The target was a DUF2993 domain-containing protein from Armatimonas.

Target sequence: MRRAVLVCAMLLALVGCARPGEKKAERMVEELLPSYLGPAKSYRAQVKAASLGALMRGRVRTVQIIGREVQLLPELTVAELRVDAAEIEVDRERASLKSVGEARFTARIDEAELNRLVRTRRPRLADLRVQLRGRYVSVQVTPELLGHPTVPIQVEGNLLSKGGGVALDFEPDKARLLIVPIPKPLLDFVAERLNPVVDFSGLRAPIRVESAEAKGGYLLLRGFLPPESVTNLRLSR

Starting design, a 73-residue helical minibinder: MSYSEKLVKEMKKFYEKELKELEKKSGKDSDDVKELKKIYKKAVKEIKENGSDKLSKKGQYFYFAFQASYLLD

Folding the sequences together gives this model.
């Protein structure tokens, strides 16, 4: 029954244009993405092939993906994930990716999500407040020591890609304890113990972050998926 | 035990750890080791005399490093 339906669908696509096959592939991609990139509010895919024959042989020219509220890691949900891939080859018998010529992504992380991430990972810093100020990251905290409030700490810096693209680090630039500037070696001491803020090395679809830019109210990540790292990734549910 | 006494006790633990590591890295007679000892003694003295709210610049530097180590532990 299911094989006969698949064969009939393929034969009908052979007599028509490639667009009905592309729409079927789009739905297949959308159904598989949660197992790959994580649960999301939605995924939408656009698939284009050179021809129906190419598509039936598992050759795709481009795939464009938009994911909304994608839980990329257990502790991190991105507000929007865009992926643009080209020159994709699928092994249809193994239901796996054979190769990808090029794949790039952007990810938007809202300010609120960065605050939730830090508070979840650092419970002793539950009152920490992160602000994305359009060219820098501002952090404020009044920590408690031994059950007593301390003095306010203010830090400015940037989120940077590190570890060859698998880590997102906070690099402090300036800090104050009340009104007293904190020297760079002390900022480096904190950074060594704080970082990485995010570790992407455990993702099933391995990514490399090239840049992280603070915008007003959100962080924009840009990067790519190394082609050799996606070879033989399974496409089955 | 008062809050200042508890604080000095925890600062001593942090200091002894950091001193041991710095001595291993830079040598017991290095300028870095001498400076760490100096700022520690100053921070402890100031906390005992005035509490943690009225530290000098050097006292603040040690206290900041201690706070970070405690909170990020």
């Amino acid at each position: 029954m299911r094989r006969a339906v698949l064969v009939c669908a393929m034969l009908l696509a052979l007599v028509g244009c490639a667009r009905p096959g592309e729409k079927k592939a789009e739905r297949m991609v959308e159904e598989l993405l949660p197992s790959y990139l994580g649960p999301a509010k939605s995924y939408r895919a656009q698939v284009k092939a050179a021809s129906l024959g190419a598509l039936m042989r598992g050759r795709v020219r481009t795939v464009q993906i938009i994911g909304r509220e994608v839980q990329l890691l257990p502790e991190l949900t991105v507000a929007e994930l865009r992926v643009d891939a080209a020159e994709i080859e699928v092994d249809r018998e193994r239901a796996s990716l054979k190769s990808v010529g090029e794949a790039r992504f952007t990810a938007r992380i809202d300010e609120a999500e960065l605050n939730r991430l830090v508070r979840t990972r650092r419970p002793r810093l539950a009152d920490l407040r992160v602000q994305l100020r359009g060219r820098y990251v501002s952090v404020q905290v009044t920590p408690e020591l031994l059950g007593h409030p301390t003095v306010p700490i203010q830090v400015e810096g940037n989120l940077l890609s590190k570890g060859g693209g698998v880590a997102l680090d906070f690099e402090p630039d300036k800090a104050r304890l009340l009104i007293v500037p904190i020297p760079k070696p002390l900022l480096d001491f904190v950074a060594e113990r704080l970082n990485p803020v995010v570790d992407f090395s455990g993702l099933r679809a391995p990514i490399r972050v090239e840049s992280a830019e603070a915008k007003g109210g959100y962080l924009l990540l840009r990067g790519f998926l190394p082609p050799e790292s996606v070879t033989n990734l399974r496409l089955s549910r | 035990m008062s809050y200042s006494e508890k604080l000095v006790k925890e600062m001593k633990k942090f200091y002894e750890k950091e001193l041991k590591e710095l001595e291993k890295k830079s040598g017991k007679d290095s300028d870095d080791v001498k400076e760490l000892k100096k700022i520690y003694k100053k921070a402890v003295k100031e906390i005992k005399e005035n509490g943690s709210d009225k530290l000098s610049k050097k006292g603040q530097y040690f206290y900041f490093a201690f706070q970070a180590s405690y909170l990020l532990d």

The site on the target spanned loops around Arg124, Leu145 and Val180, adjoining strands, and a helix bearing Leu186, Phe189 and Arg193. Below, residues numbered above 100 are the target's, and the rest are the binder's. All structures and outcomes reflect a computational prediction of the interface, and none was measured.

## Round 1: A65M

Ala65, on the binder's third helix, touched target Phe189. Predicted affinity for the A65M variant went up, and it became the parent sequence. Met65 reached Leu186 as well as Phe189, so its longer, flexible side chain probably covered more of the target's hydrophobic helix.

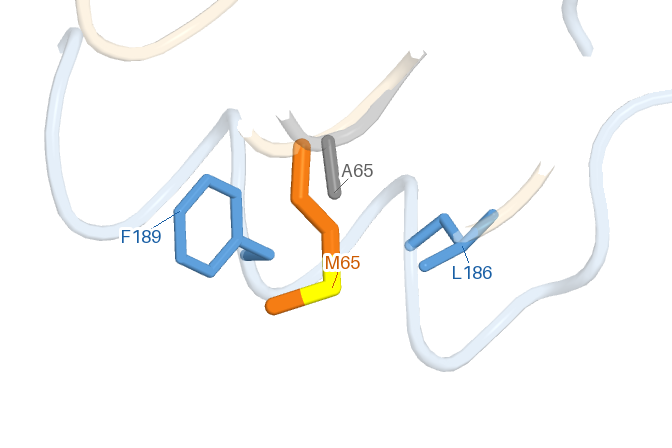
A65M, with the old side chain in gray, the new one in orange, and target Leu186 and Phe189 in blue. Each close-up shows one of several predicted models, with close polar atoms joined by dashes; only those that persist from model to model count as bonds in the text.

## Round 2: Y3N, E18K

On the binder's first helix, Tyr3 hydrogen-bonded to the Leu145 backbone and touched Leu146 and His148, while Glu18 met Phe189 and formed a salt bridge with Arg193. With both replaced, the binder was predicted to bind far worse. It could not be placed reliably. Lys18 may have repelled Arg193, but its effect could not be separated from that of Y3N.

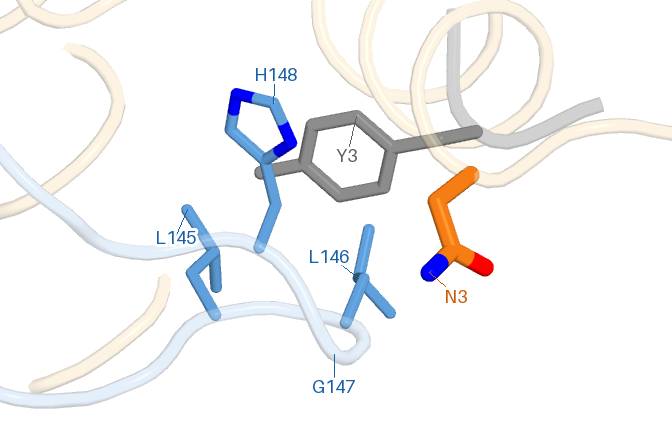
Y3N beside target Leu145, Leu146 and His148.

## Round 3: K6L, Q60A

Binder Lys6 grazed Leu146, and Gln60 lay against Leu177. With K6L and Q60A, the modelled complex seemed far more tightly bound, and both were kept. Leu6 settled against Leu146 and Ala60 against Val180, while binder Tyr63 gained Val151, Leu177 and a hydrogen bond to Thr150. Leucine plausibly suited the nonpolar loop, and alanine may have made room for Tyr63, though neither was tested alone.

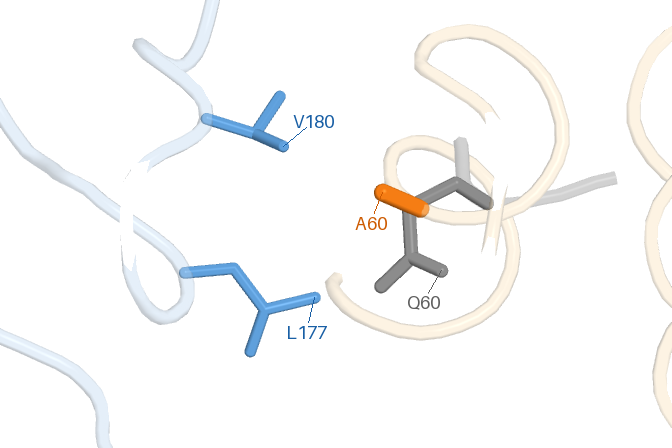
Q60A with target Leu177 and Val180.

## Round 4: Y3F

Binder Tyr3 still touched His148 and hydrogen-bonded to the Leu145 backbone. Predicted affinity for the Y3F variant went down. Phe3 kept His148 but, lacking a hydroxyl, lost the hydrogen bond, a likely cost. Binder Tyr63 and Gln67 also lost interactions with Thr150.

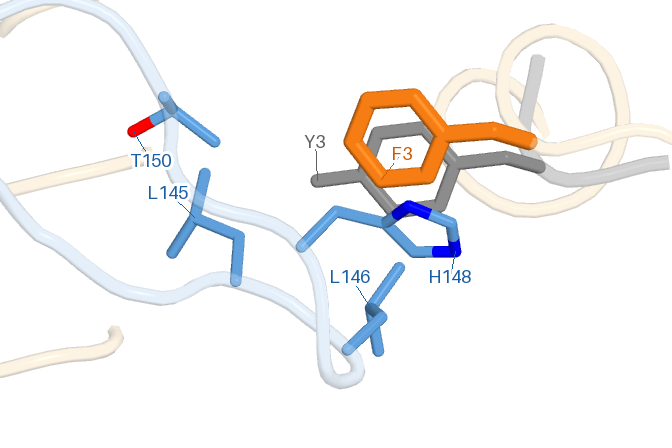
Y3F near target Leu145, His148 and Thr150.

## Round 5: Y61F, Y63E

On the third helix, Tyr61 rested on Val180, Pro183 and Leu186, and Tyr63 engaged Leu145, Thr150, Val151 and Leu177. The doubly substituted binder ended up binding far worse in the prediction. No dependable binding geometry emerged. A charged glutamate among nonpolar residues was a plausible cause, although Y61F may have contributed.

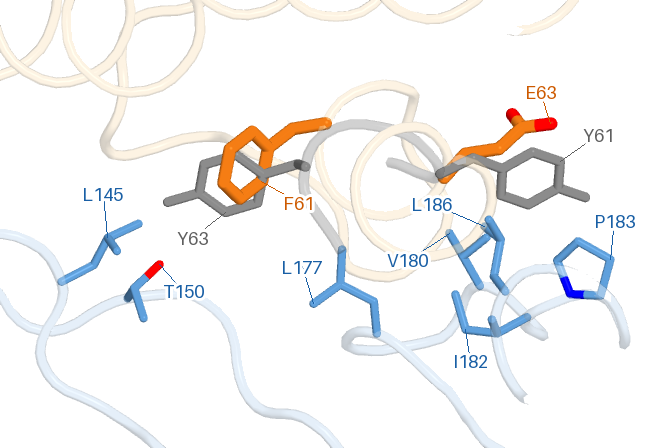
Y61F and Y63E laid onto the parent's pose, with target Leu145, Thr150, Leu177 and Pro183.

## Round 6: L71N

Leu71, near the binder's C-terminus, sat among Arg124, Leu125 and Pro143. With L71N, the computed complex seemed far more loosely bound. Its arrangement became uncertain, suggesting that this pocket needed a hydrophobic side chain and could not satisfy a polar amide of similar size.

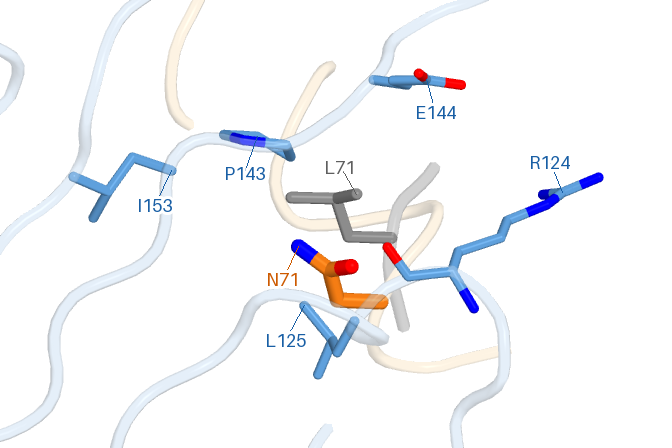
L71N superimposed on the parent's pose, with target Arg124, Leu125 and Pro143.

## Round 7: Y3F, D53L, Y63L

Binder Tyr3 and Tyr63 hydrogen-bonded to Leu145 and Thr150 respectively, while Asp53, in a loop, had no lasting target contact. Predicted affinity for the triple variant went up, and all three substitutions entered the parent sequence. Phe3 touched Leu145, His148 and Thr150, Leu53 reached Val151, and Leu63 held Val151 and Leu177. Since Y3F alone had hurt, the gain probably came from one or both leucines, or from a better fit of Phe3 alongside them.

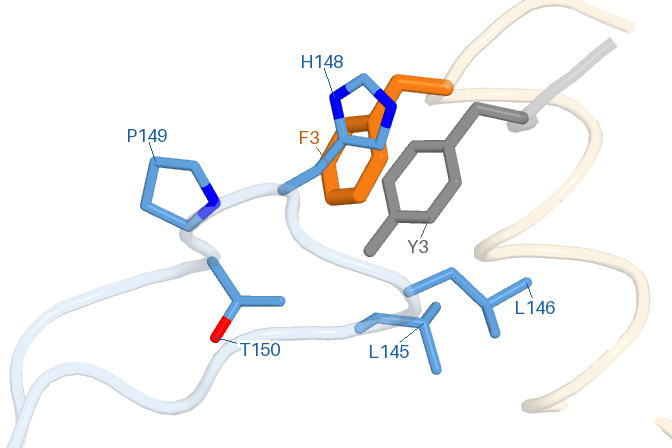
Y3F with target Leu145, His148, Pro149 and Thr150.

## Round 8: Y70F, L71V

Binder Tyr70 touched Arg124 and Leu145 and hydrogen-bonded to the Glu144 backbone, while Leu71 now also reached Val141. As for Y70F with L71V, predicted binding ended up worse. Phe70 kept its backbone hydrogen bond to Arg124 but lost the bond to Glu144, and the shorter Val71 missed Val141. Either loss could explain the decline.

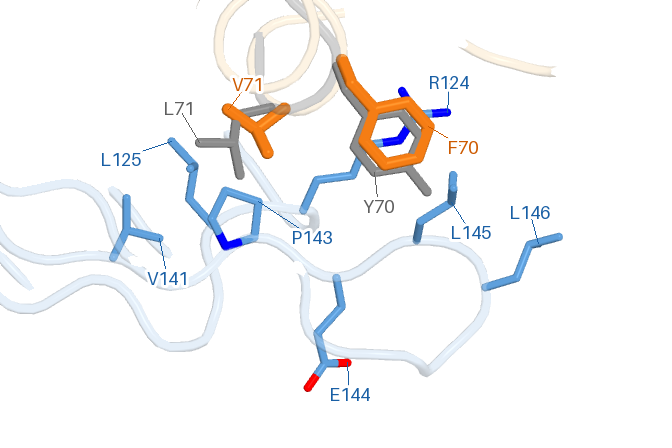
Y70F and L71V among target Arg124, Val141, Glu144 and Leu145.

## Round 9: A43G

Ala43, on the binder's second helix, made no consistent contact with the target. With A43G, the modelled complex seemed more loosely bound. Gly43 made none either, though binder Phe64 lost Ala175. Glycine may have acted indirectly by destabilizing the helix.

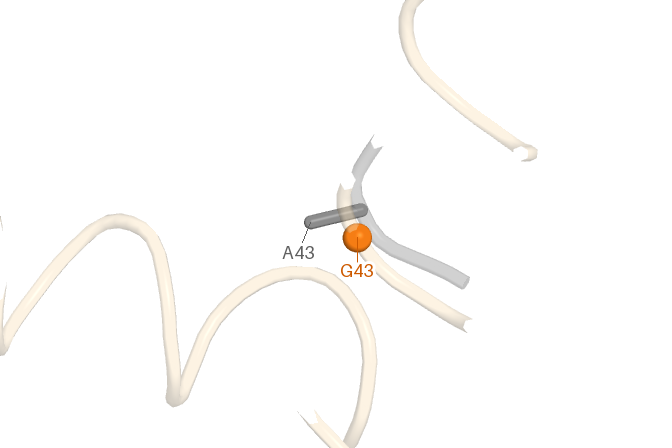
A43G, with no target residue near enough to draw.

## Round 10: L6F, Y70K

Binder Leu6 covered Leu145 and Leu146, and Tyr70 linked Arg124, Glu144 and Leu145. Predicted affinity for this variant fell sharply. Phe6 added His148, but Lys70 retained only Leu145, losing both hydrogen bonds. Trading a ring for a positive charge beside Arg124 was probably costly, though L6F could have shared the blame.

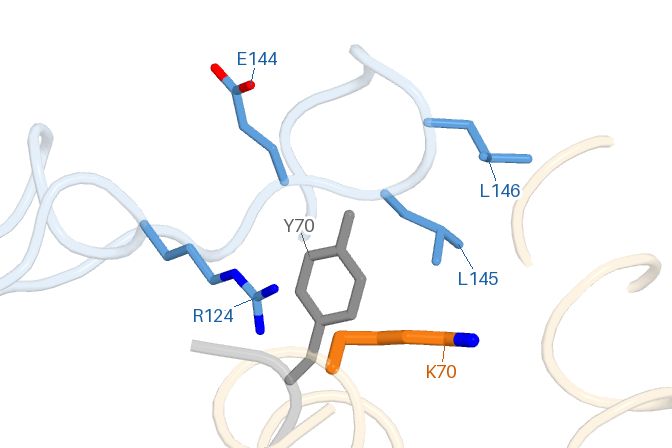
Y70K with target Arg124, Glu144 and Leu145.

## Round 11: I39Y

Ile39, on the second helix, had no persistent target partner. As for I39Y, the binder was expected to bind about as well as before, and the parent sequence was retained. Tyr39 also stayed off the interface, which likely explained the tolerance.

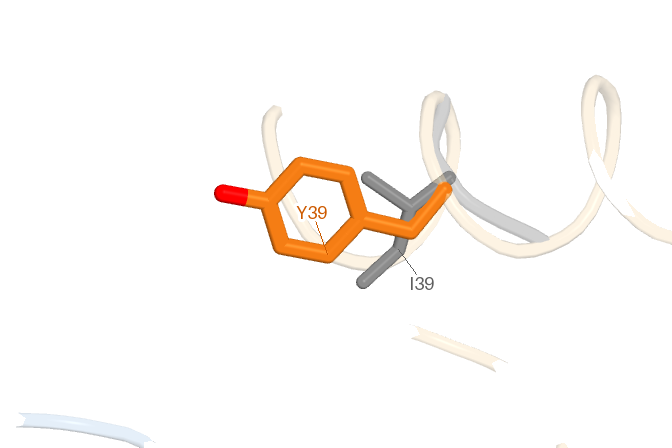
I39Y, with no target residue in drawing range.

## Round 12: Y61V, M65Q

Binder Tyr61 lay over Pro183 and Leu186, and Met65 over Leu186 and Phe189. With Y61V and M65Q, the predicted complex seemed much looser. Val61 kept only Pro183 and Gln65 only Leu186. Binder Phe14 and Glu18 left Phe189, and the Arg193 salt bridge broke. Together, the smaller and the more polar side chain apparently weakened the hold on the target helix.

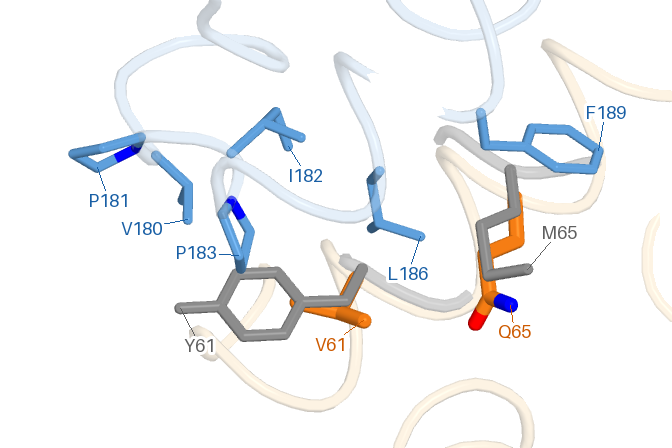
Y61V and M65Q against target Pro183, Leu186 and Phe189.

## Round 13: F3S, L6N

Binder Phe3 and Leu6 together covered Leu145, Leu146, His148 and Thr150. Predicted affinity for this variant dropped steeply. Ser3 only brushed His148, and Asn6 had no stable partner. Small polar side chains presumably left the loop's leucines poorly covered.

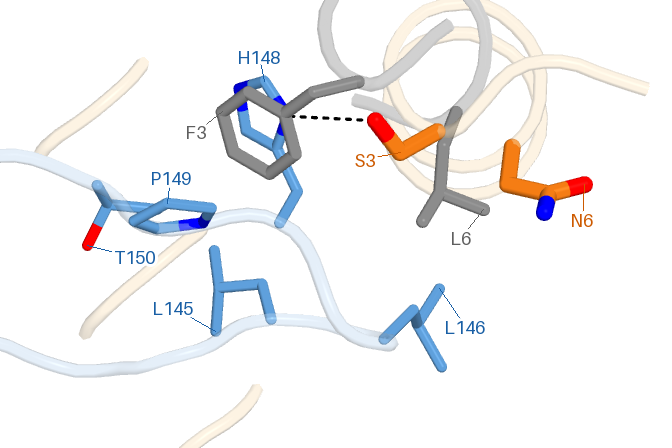
F3S and L6N beside target Leu145, Leu146 and His148.

## Round 14: E10I, A60I, M65W

Binder Glu10 touched Leu145, Ala60 touched Val180, and Met65 spanned Leu186 and Phe189. After these three substitutions, computed binding ended up far worse. The placement was too uncertain to read contacts from. Crowding at position 60 or 65 was possible, but no substitution could be singled out.

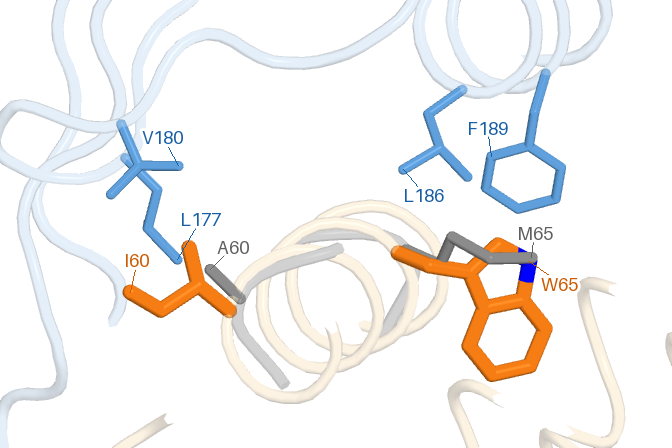
A60I and M65W with target Leu177, Val180, Leu186 and Phe189.

## Round 15: L6Q, D73G

Binder Leu6 contacted Leu145 and Leu146, and the terminal Asp73 formed a salt bridge with Arg124. With L6Q and D73G, the modelled complex seemed more loosely bound. Gln6 kept only Leu146, and Gly73 merely skimmed Arg122 and Arg124. Reduced nonpolar contact, the missing charge pair, or both probably mattered.

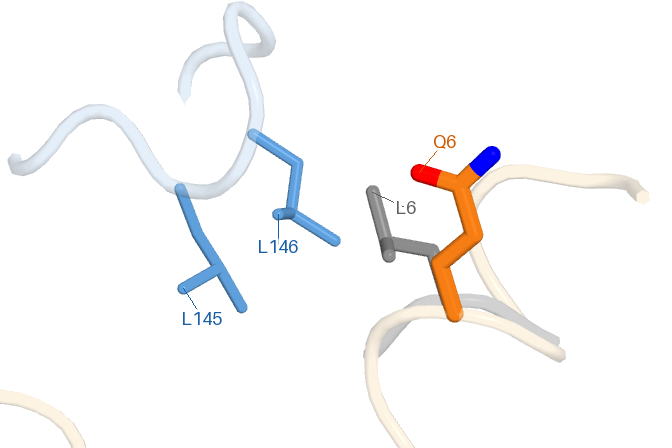
L6Q next to target Leu145 and Leu146.

## Round 16: F3S, M65F, L71V

Binder Phe3 lay on the Leu145 loop, Met65 on Leu186 and Phe189, and Leu71 in the Leu125 pocket. Predicted affinity for this variant went far down. Ser3 hydrogen-bonded to His148 but lost the ring's packing, and Val71 again missed Val141. Phe65 kept both partners, yet binder Phe14 and Glu18 lost Phe189. Losses at several patches may have added up.

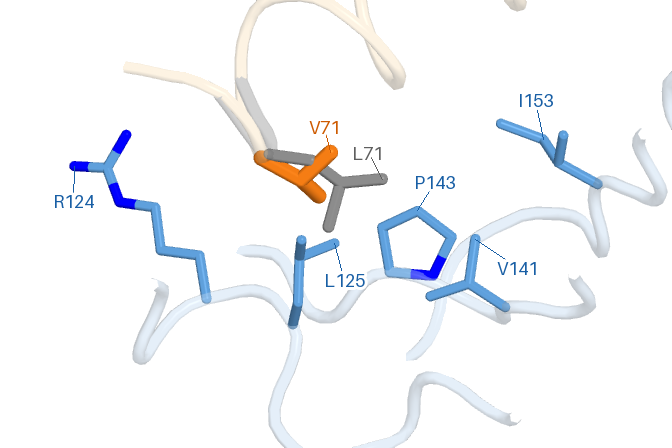
L71V with target Arg124, Leu125, Val141 and Pro143.

## Round 17: F14M, M65V

Binder Phe14 and Met65 shared target Phe189, and Met65 also touched Leu186. As for F14M with M65V, the binder was predicted to bind far worse. Val65 kept both contacts, but Met14, Glu18 and Ser69 no longer held Phe189, suggesting that the cluster around that ring had loosened.

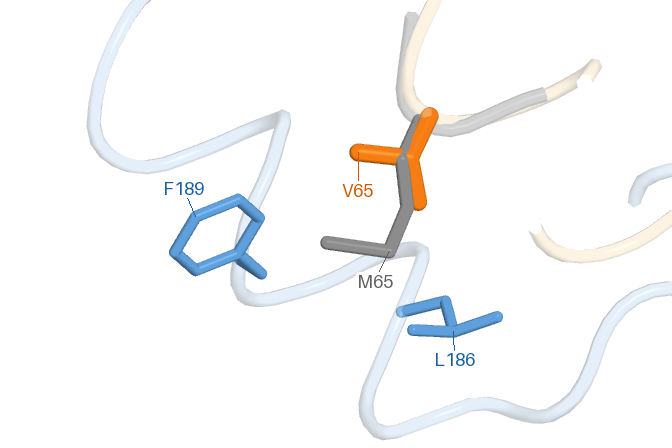
M65V facing target Leu186 and Phe189.

## The best design and what the predictions favored

The round 7 parent sequence was best overall, carrying Y3F, K6L, D53L, Q60A, Y63L and A65M. Its interface was confidently modelled, and its predicted binding was far better than the starting design's.

Final sequence: MSFSELLVKEMKKFYEKELKELEKKSGKDSDDVKELKKIYKKAVKEIKENGSLKLSKKGAYFLFMFQASYLLD

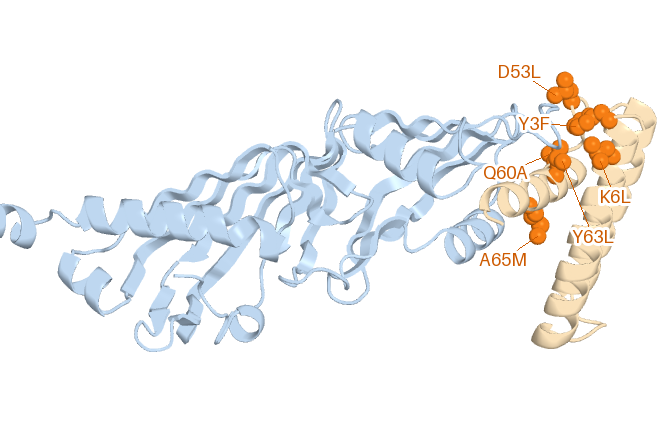
The final complex, with the target in pale blue, the binder in pale orange, and side chains changed from the start as orange spheres.

The predictions favored broad hydrophobic coverage from the binder's first and third helices. An aromatic residue at 3 and leucine at 6 covered the target's Leu145 loop. Phe14, Tyr61, Phe64 and a flexible Met65 enclosed the target helix, and Leu71 filled the pocket by Leu125 and Val141. Leu53, Leu63 and a small Ala60 met Val151, Leu177 and Val180, though each arrived with other substitutions. Polar anchors accompanied this packing: hydrogen bonds from Gln67 and Tyr70, and acidic residues at 18 and 73 opposite target arginines.

As single substitutions, the predictions disfavored asparagine at 71, glycine at 43, and removing the Tyr3 hydroxyl. Combined substitutions also argued, less specifically, against small polar residues at 3 and 6, glutamate at 63, lysine facing the target's arginines, valine at 71, and replacing Met65.